The target was Antitoxin.

Target sequence: MIGRYIVTDPEICHGKPTFRGTRIMVWQVLEQAANGMSWEAIIEEWRGSITKEAIAEAVRLASQAFIEHAHEYTLELTTT

Starting binder sequence: SPSREEFIRMSRLLLRVLRNLARGGEVELSASQFEILASAPPEVDEEAEELVEAARESGKVDPEALREAVRRMRENRERWAAQ

Structure prediction before any mutation:
Amino acid sequence: MIGRYIVTDPEICHGKPTFRGTRIMVWQVLEQAANGMSWEAIIEEWRGSITKEAIAEAVRLASQAFIEHAHEYTLELTTT
Amino acid sequence: SPSREEFIRMSRLLLRVLRNLARGGEVELSASQFEILASAPPEVDEEAEELVEAARESGKVDPEALREAVRRMRENRERWAAQ
């Protein structure tokens, strides 16, 4: 479990991050937002099963995860 | 750990999300989220520049923090190019 609204469970979506109580993967919602869907439209699509607060947590956790991956690639660059 | 292609794809996705947030004014971006610019690979320079412009136009981001993030992004770009 990694957040208030976002969890990992090996039995749900192969352990990919999902919104608690759902099978909605974090990356699905981030992709909708990246394609320009408003947060209100995203919430309506999932019938209110996720909240603005949950989407905000998803963005924050994705930013943290990205920085962690970037460290791996930064180390790769410094060894060349 | 993710492949280089996966890292590029994730970078593009996240930069677009942050750009859209900056344009929409829904949530103020924290200075820590601009650390992403410092780590983004050159394949997503277009998305990175769009985020910088959106953040600047929003007026909601500390200008000094944004300038530092852009400086680090350009340094990182040079490291990528040295491969």
């Amino acid at each position: 479990m990694i957040g208030r609204y976002i969890v990992t469970d090996p039995e749900i979506c192969h352990g990919k991050p999902t919104f608690r109580g759902t099978r909605i993967m974090v990356w699905q919602v981030l992709e909708q937002a990246a394609n320009g869907m408003s947060w209100e439209a995203i919430i309506e699509e999932w019938r209110g099963s996720i909240t603005k607060e949950a989407i905000a947590e998803a963005v924050r956790l994705a930013s943290q995860a990205f920085i962690e991956h970037a460290h791996e690639y930064t180390l790769e660059l410094t060894t060349t | 750990s993710p492949s280089r292609e996966e890292f590029i794809r994730m970078s593009r996705l996240l930069l677009r999300v942050l750009r859209n947030l900056a344009r929409g004014g829904e949530v103020e971006l924290s200075a820590s989220q601009f650390e992403i610019l410092a780590s983004a690979p050159p394949e997503v320079d277009e998305e990175a520049e769009e985020l910088v412009e959106a953040a600047r136009e929003s007026g909601k981001v500390d200008p000094e923090a944004l300038r530092e993030a852009v400086r680090r992004m350009r340094e990182n770009r040079e490291r990528w190019a040295a491969q």

All structures were predicted and every binding outcome was inferred from them, with nothing measured.

The first step changed binder Glu26 to Thr. All told, the variant was predicted to bind about as strongly as the starting design. Neither side chain made a lasting contact with the target from this loop position, which probably explained the indifference. The starting design remained the parent sequence, the one on which the next mutation was made.

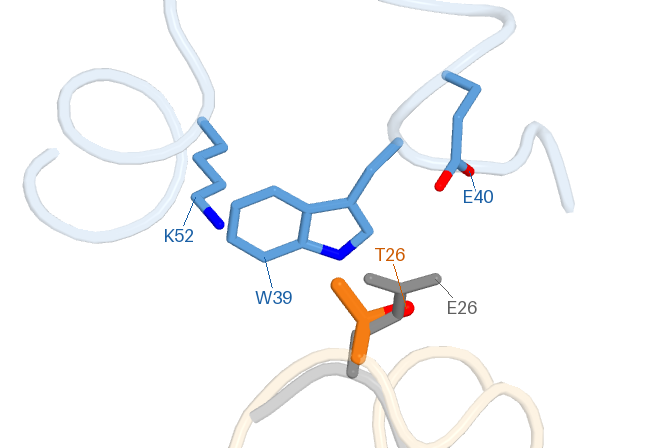
Binder Glu26 to Thr, with the old side chain in gray, the new one in orange, and target Trp39, Glu40 and Lys52 in blue. Here and below, any dashes link polar atoms that lie close in one sampled model; the text goes by what most predictions agree on, which may be fewer bonds.

Step 2 changed Leu21 to Ala in the binder's first helix. The binder bearing it was predicted to stick better than the parent sequence. Leucine had rested against target Trp39 and Val59, while alanine kept only Trp39. Elsewhere, binder Met10 met target Phe66, and binder Glu26 settled against target Trp39 and hydrogen-bonded to its backbone. The smaller side chain may have let the neighboring loop sit closer. Ala21 was carried forward.

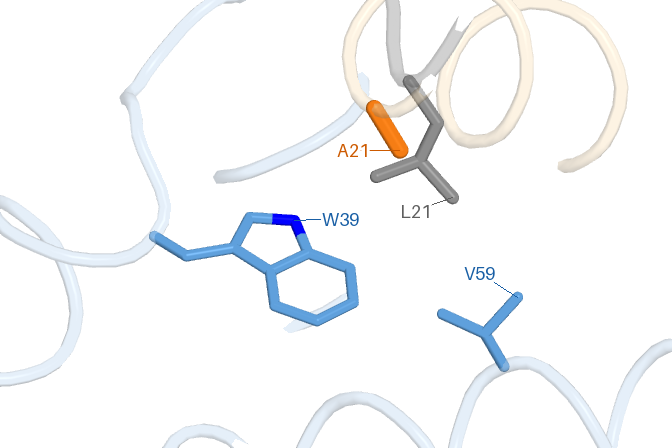
Binder Leu21 to Ala, with target Trp39 and Val59.

Step 3 introduced Ser39 to Leu in the binder's second helix, and binding was expected to be no different. Serine had touched target Phe66, whereas leucine lay against Ile67 and Ala70. Binder Trp80 also lost target Tyr73, so the new nonpolar contacts may only have offset those given up. The mutation was not kept.

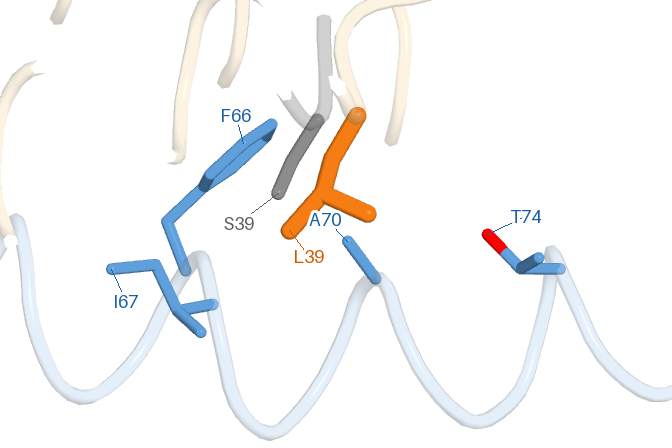
Binder Ser39 to Leu, with target Phe66, Ile67, Ala70 and Thr74.

In step 4, with Phe7 to Asp in the first helix, the binder's modelled hold was essentially unchanged. The ring had covered target Phe66, Ala70 and Tyr73, and aspartate replaced that packing with a hydrogen bond to target His69. Losing an aromatic group at an interface is usually costly, and the contacts did not clearly explain the tolerance here. Phe7 stayed.

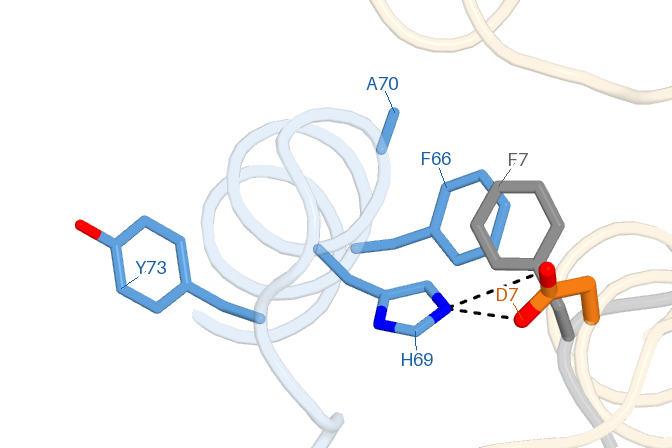
Binder Phe7 to Asp, with target Phe66, His69, Ala70 and Tyr73.

Step 5 changed binder Ala21 to Phe. Overall, this variant was predicted to bind more weakly. The ring reached beyond target Trp39 to Ala33, Ile55 and Val59. Binder Glu26 gained a salt bridge to target Lys52 but lost its bond to the Trp39 backbone, while binder Met10 and Leu13 left target Phe66 and Trp27, respectively. With alanine ahead of both leucine and phenylalanine, bulk here seemed to hinder the surrounding fit. Ala21 was retained.

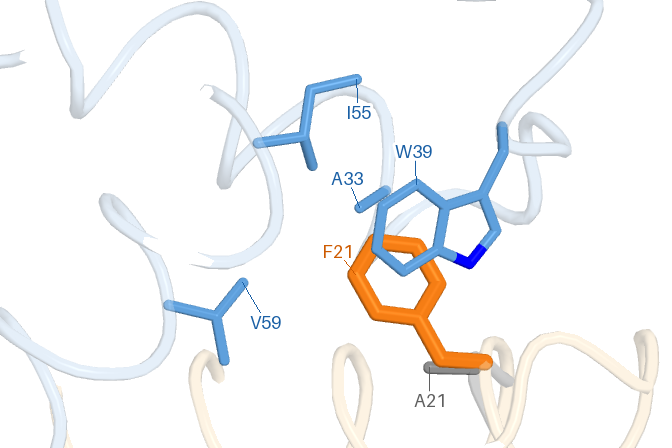
Binder Ala21 to Phe, with target Ala33, Trp39, Ile55 and Val59.

Step 6 paired Leu14 to Tyr in the binder's first helix with Ile36 to Asn in its second. This binder was predicted to stick about as well as the parent sequence. Tyrosine kept leucine's contacts with target Ala62 and Phe66 and added packing and a hydrogen bond at Ser63. The polar asparagine held target Ile67 but gave up Ser63 and Phe66. A gain and a loss may have cancelled, though neither mutation was tried alone. Both were set aside.

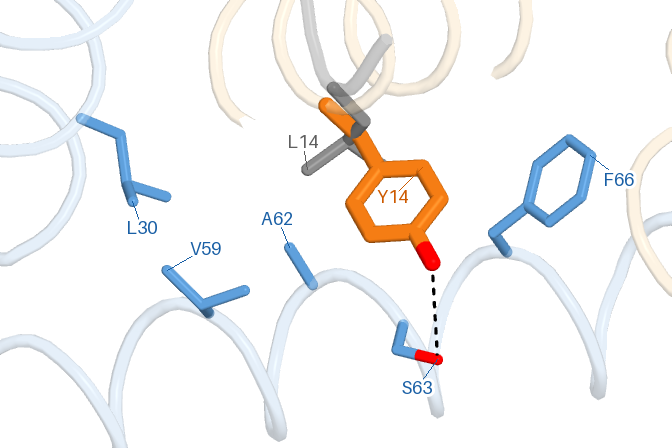
Binder Leu14 to Tyr, with target Leu30, Val59, Ala62, Ser63 and Phe66.

In step 7, adding Leu13 to Ala and Gln83 to Ile to the binder was expected to weaken binding. From the first helix, Leu13 had spanned target Trp27, Leu30, Glu31 and Ala34, while alanine only grazed Ala34. At the binder's C-terminus, isoleucine met target Leu77 more fully than glutamine had. Binder Glu26 lost its bond to the target backbone. Trimming the leucine seemed the likelier cause, but the effects were not separated. Neither mutation was kept.

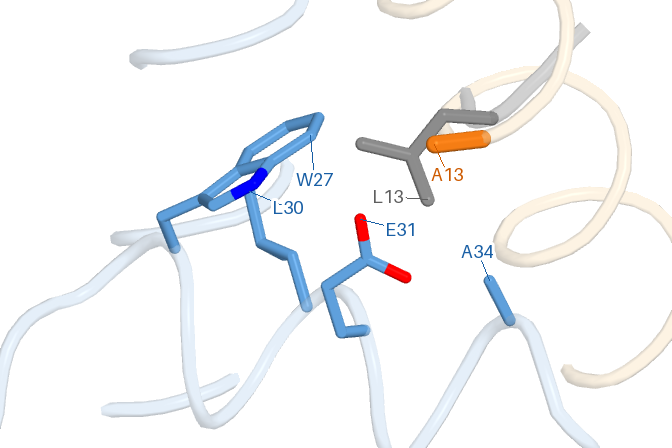
Binder Leu13 to Ala, with target Trp27, Leu30, Glu31 and Ala34.

Step 8 changed Arg16 to Trp in the first helix, and the binder's predicted hold was far weaker. Arginine had leaned on target Ala34, and tryptophan spread onto Ala33 and Gly36 as well. The binder shifted on the target, its Leu13 losing target Trp27 and its Glu26 losing the bond to target Trp39. The rigid indole probably could not fit at the end of this target helix without displacing the binder. Arg16 stayed.

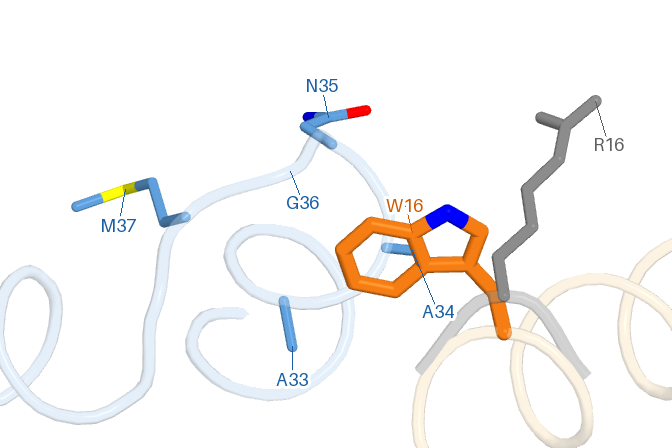
Binder Arg16 to Trp, with the target stretch from Ala33 through Met37.

Step 9 changed Gln33 to Leu in the binder's second helix. On balance, the variant was computed to bind no differently. Glutamine had only brushed target Val59 and Ser63, and leucine made no consistent contact, suggesting a peripheral position. Binder Glu26 traded its bond to the target backbone for a salt bridge with target Lys52, and binder Met10 left target Phe66. The parent sequence stood.

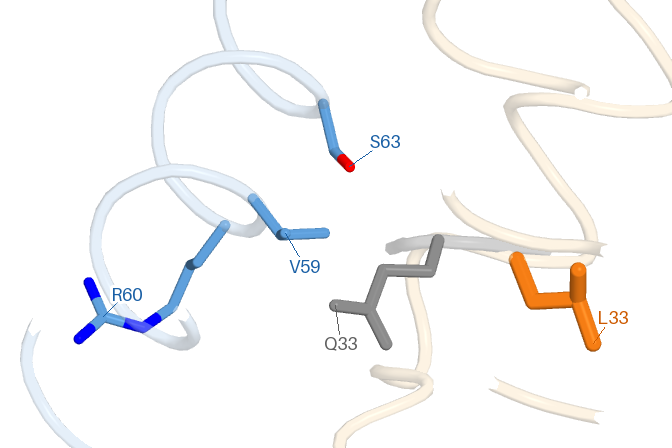
Binder Gln33 to Leu, with target Val59, Arg60 and Ser63.

In step 10, the binder bearing Arg4 to Pro was predicted to stick about as well as the parent sequence. Proline still lay against target Tyr73 but could not supply arginine's hydrogen bond to it. That bond apparently mattered little, and the position lay at the start of the first helix, where proline is often tolerated. The mutation was not adopted.

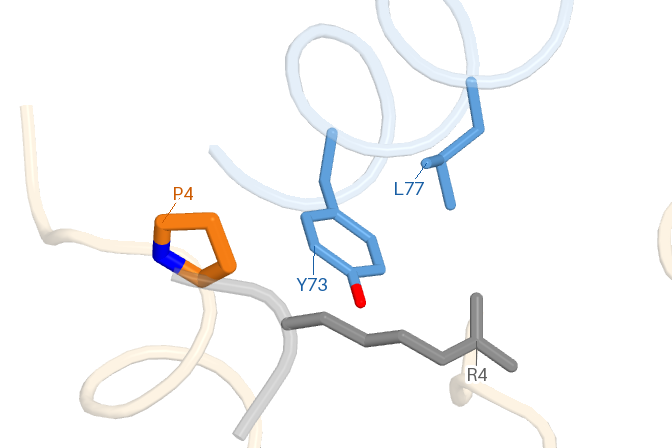
Binder Arg4 to Pro, with target Tyr73 and Leu77.

Step 11 added Ser39 to Gln to the binder, with no expected change in binding. The longer polar side chain touched target Ala70 in place of Phe66, and other contacts were undisturbed. It looked like an even exchange, and Ser39 remained in the parent sequence.

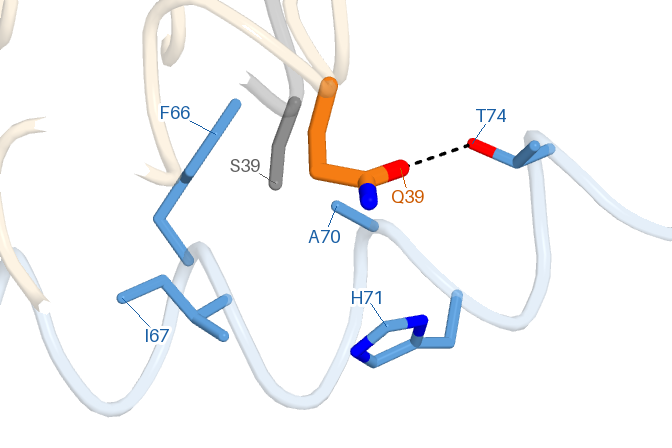
Binder Ser39 to Gln, with target Phe66, Ile67, Ala70, His71 and Thr74.

With Ile36 to Met in step 12, the binder's computed hold was about the same. Methionine preserved the contacts with target Ser63 and Phe66 but lost Ile67, while binder Trp80 picked up target Thr74. A flexible hydrophobic side chain of similar size seemed an adequate substitute. Ile36 was retained.

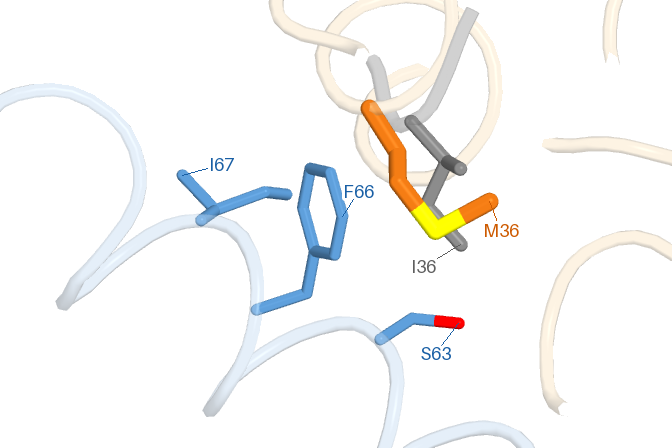
Binder Ile36 to Met, with target Ser63, Phe66 and Ile67.

Step 13 combined Ser1 to Arg and Ile36 to Tyr in the binder. Taken together, they were predicted to weaken binding. The N-terminal serine had hydrogen-bonded to target Glu76, whereas arginine found no stable partner. Tyrosine kept target Phe66 and Ile67 but lost Ser63, and binder Leu13 slipped off target Trp27. The missing bond, the larger ring or both could have been responsible. The pair was dropped.

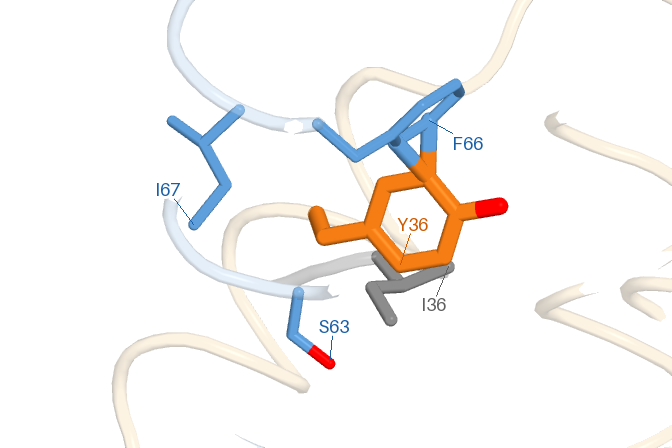
Binder Ile36 to Tyr, with target Ser63, Phe66 and Ile67.

Step 14 changed binder Gln33 to Ile, and the variant was modelled as sticking about as well as the parent sequence. Like leucine, isoleucine gave up the faint contacts with target Val59 and Ser63, and the same rearrangements followed at binder Met10 and Glu26. A hydrophobic group here apparently had nothing to bury itself against. Gln33 stayed.

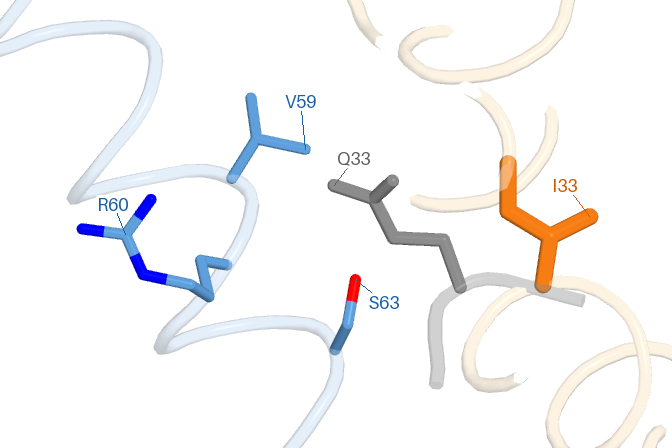
Binder Gln33 to Ile, with target Val59, Arg60 and Ser63.

In step 15, introducing Arg16 to Gly into the binder was expected to make binding weaker. Contact with target Ala34 dwindled to a light touch, and binder Leu13 lost target Trp27. Glycine has no side chain to pack and tends to destabilize helices. Read alongside the tryptophan variant, this suggested that the position suited a side chain with both reach and flexibility. The mutation was discarded.

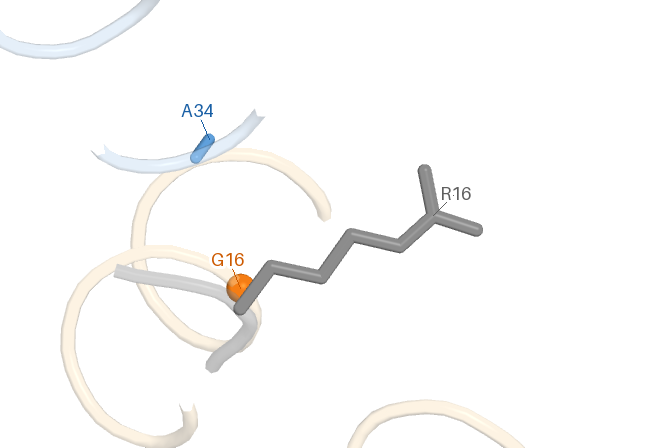
Binder Arg16 to Gly, with target Ala34.

Step 16 changed Ser11 to Ala in the first helix, and the binder's predicted hold was stronger. Both residues sat against target Phe66, and the only other change was binder Leu13 losing target Trp27, so the contacts alone did not explain the gain. Plausibly, alanine avoided burying a hydroxyl against the ring and also favored the helix. Ala11 joined Ala21 in the parent sequence.

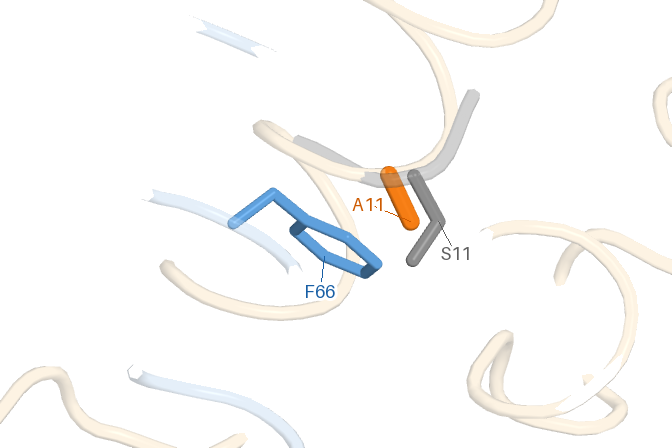
Binder Ser11 to Ala, with target Phe66.

Step 17 combined Ser39 to Leu and Ala40 to Val where the binder's second helix gave way to a loop. All told, the variant was predicted to bind more strongly. Serine had only skimmed target Phe66 and Ala70, whereas leucine engaged Ile67, Ala70 and His71. Valine reached target Phe66, where alanine had made no lasting contact. Binder Ser1 also bonded to target Glu76, and binder Leu14 met target Ser63. Leucine alone had been neutral on an earlier parent sequence, so the gain may have come from valine or from the combination. Both mutations were carried forward.

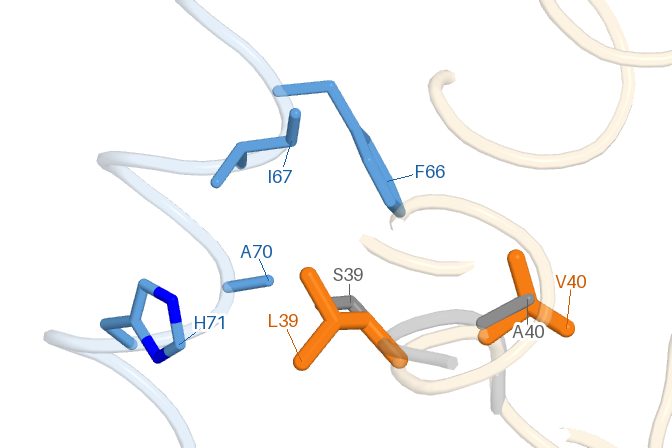
Binder Ser39 to Leu and Ala40 to Val, with target Phe66, Ile67, Ala70 and His71.

In step 18, the binder bearing Ala11 to Leu was predicted to stick worse than the parent sequence. Leucine still touched target Phe66, but binder Phe7 lost target Ala70, and the hydrogen bonds from binder Ser1 and Glu26 disappeared. New contacts elsewhere with target Ala34, Leu77 and Thr78 did not compensate. The larger side chain probably acted as a wedge against the ring. Ala11 was retained.

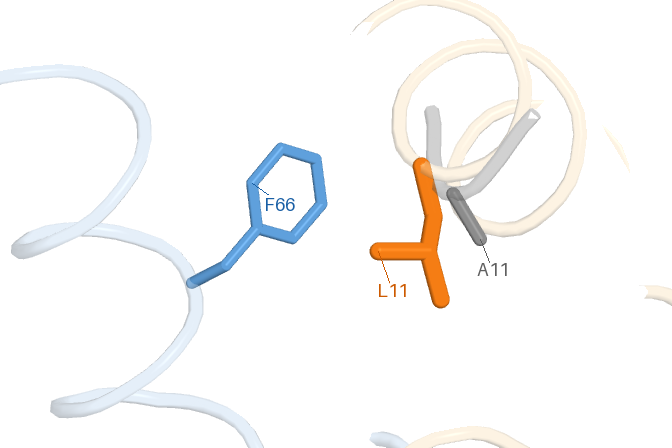
Binder Ala11 to Leu, with target Phe66.

The best design in the series carried Ser11 to Ala, Leu21 to Ala, Ser39 to Leu and Ala40 to Val. It was predicted to bind far better than the starting design, and its interface was modelled with confidence.

Final binder sequence: SPSREEFIRMARLLLRVLRNAARGGEVELSASQFEILALVPPEVDEEAEELVEAARESGKVDPEALREAVRRMRENRERWAAQ

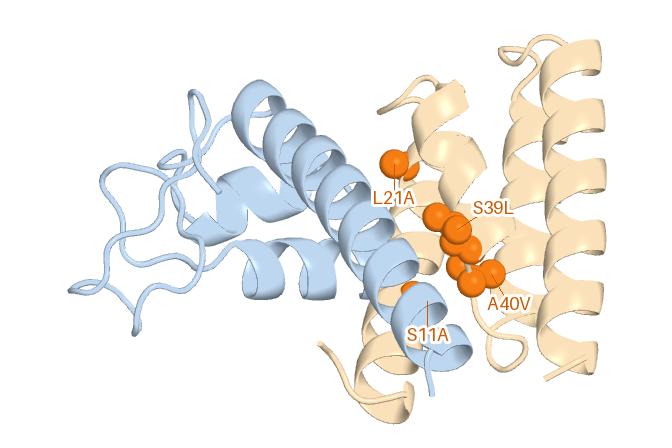
The final complex, with the target in pale blue, the binder in pale orange and the side chains that differ from the start as orange spheres.

The predictions favored a closely fitted, largely nonpolar surface around target Phe66, supplied by binder Phe7, Met10, Ala11, Leu14, Ile36 and Val40. Binder Leu39, favored in company with Val40, extended it to target Ile67, Ala70 and His71. Against the target helix bearing Leu30 and Ala34, the preferred binder placed hydrophobic Leu13 and Val17, a long, flexible Arg16, and Asn20 for hydrogen bonds to the backbone. Target Trp39 was met by binder Ala21, Glu26 and Val27.

Binder positions 4, 7 and 33 tolerated the substitutions tried, and position 36 accepted methionine. The predictions disfavored tryptophan or glycine at 16 and, less certainly because they came in paired mutations, alanine at 13 and tyrosine at 36. At binder positions 11 and 21, facing the rings of target Phe66 and Trp39, they favored a small nonpolar side chain and penalized bulk.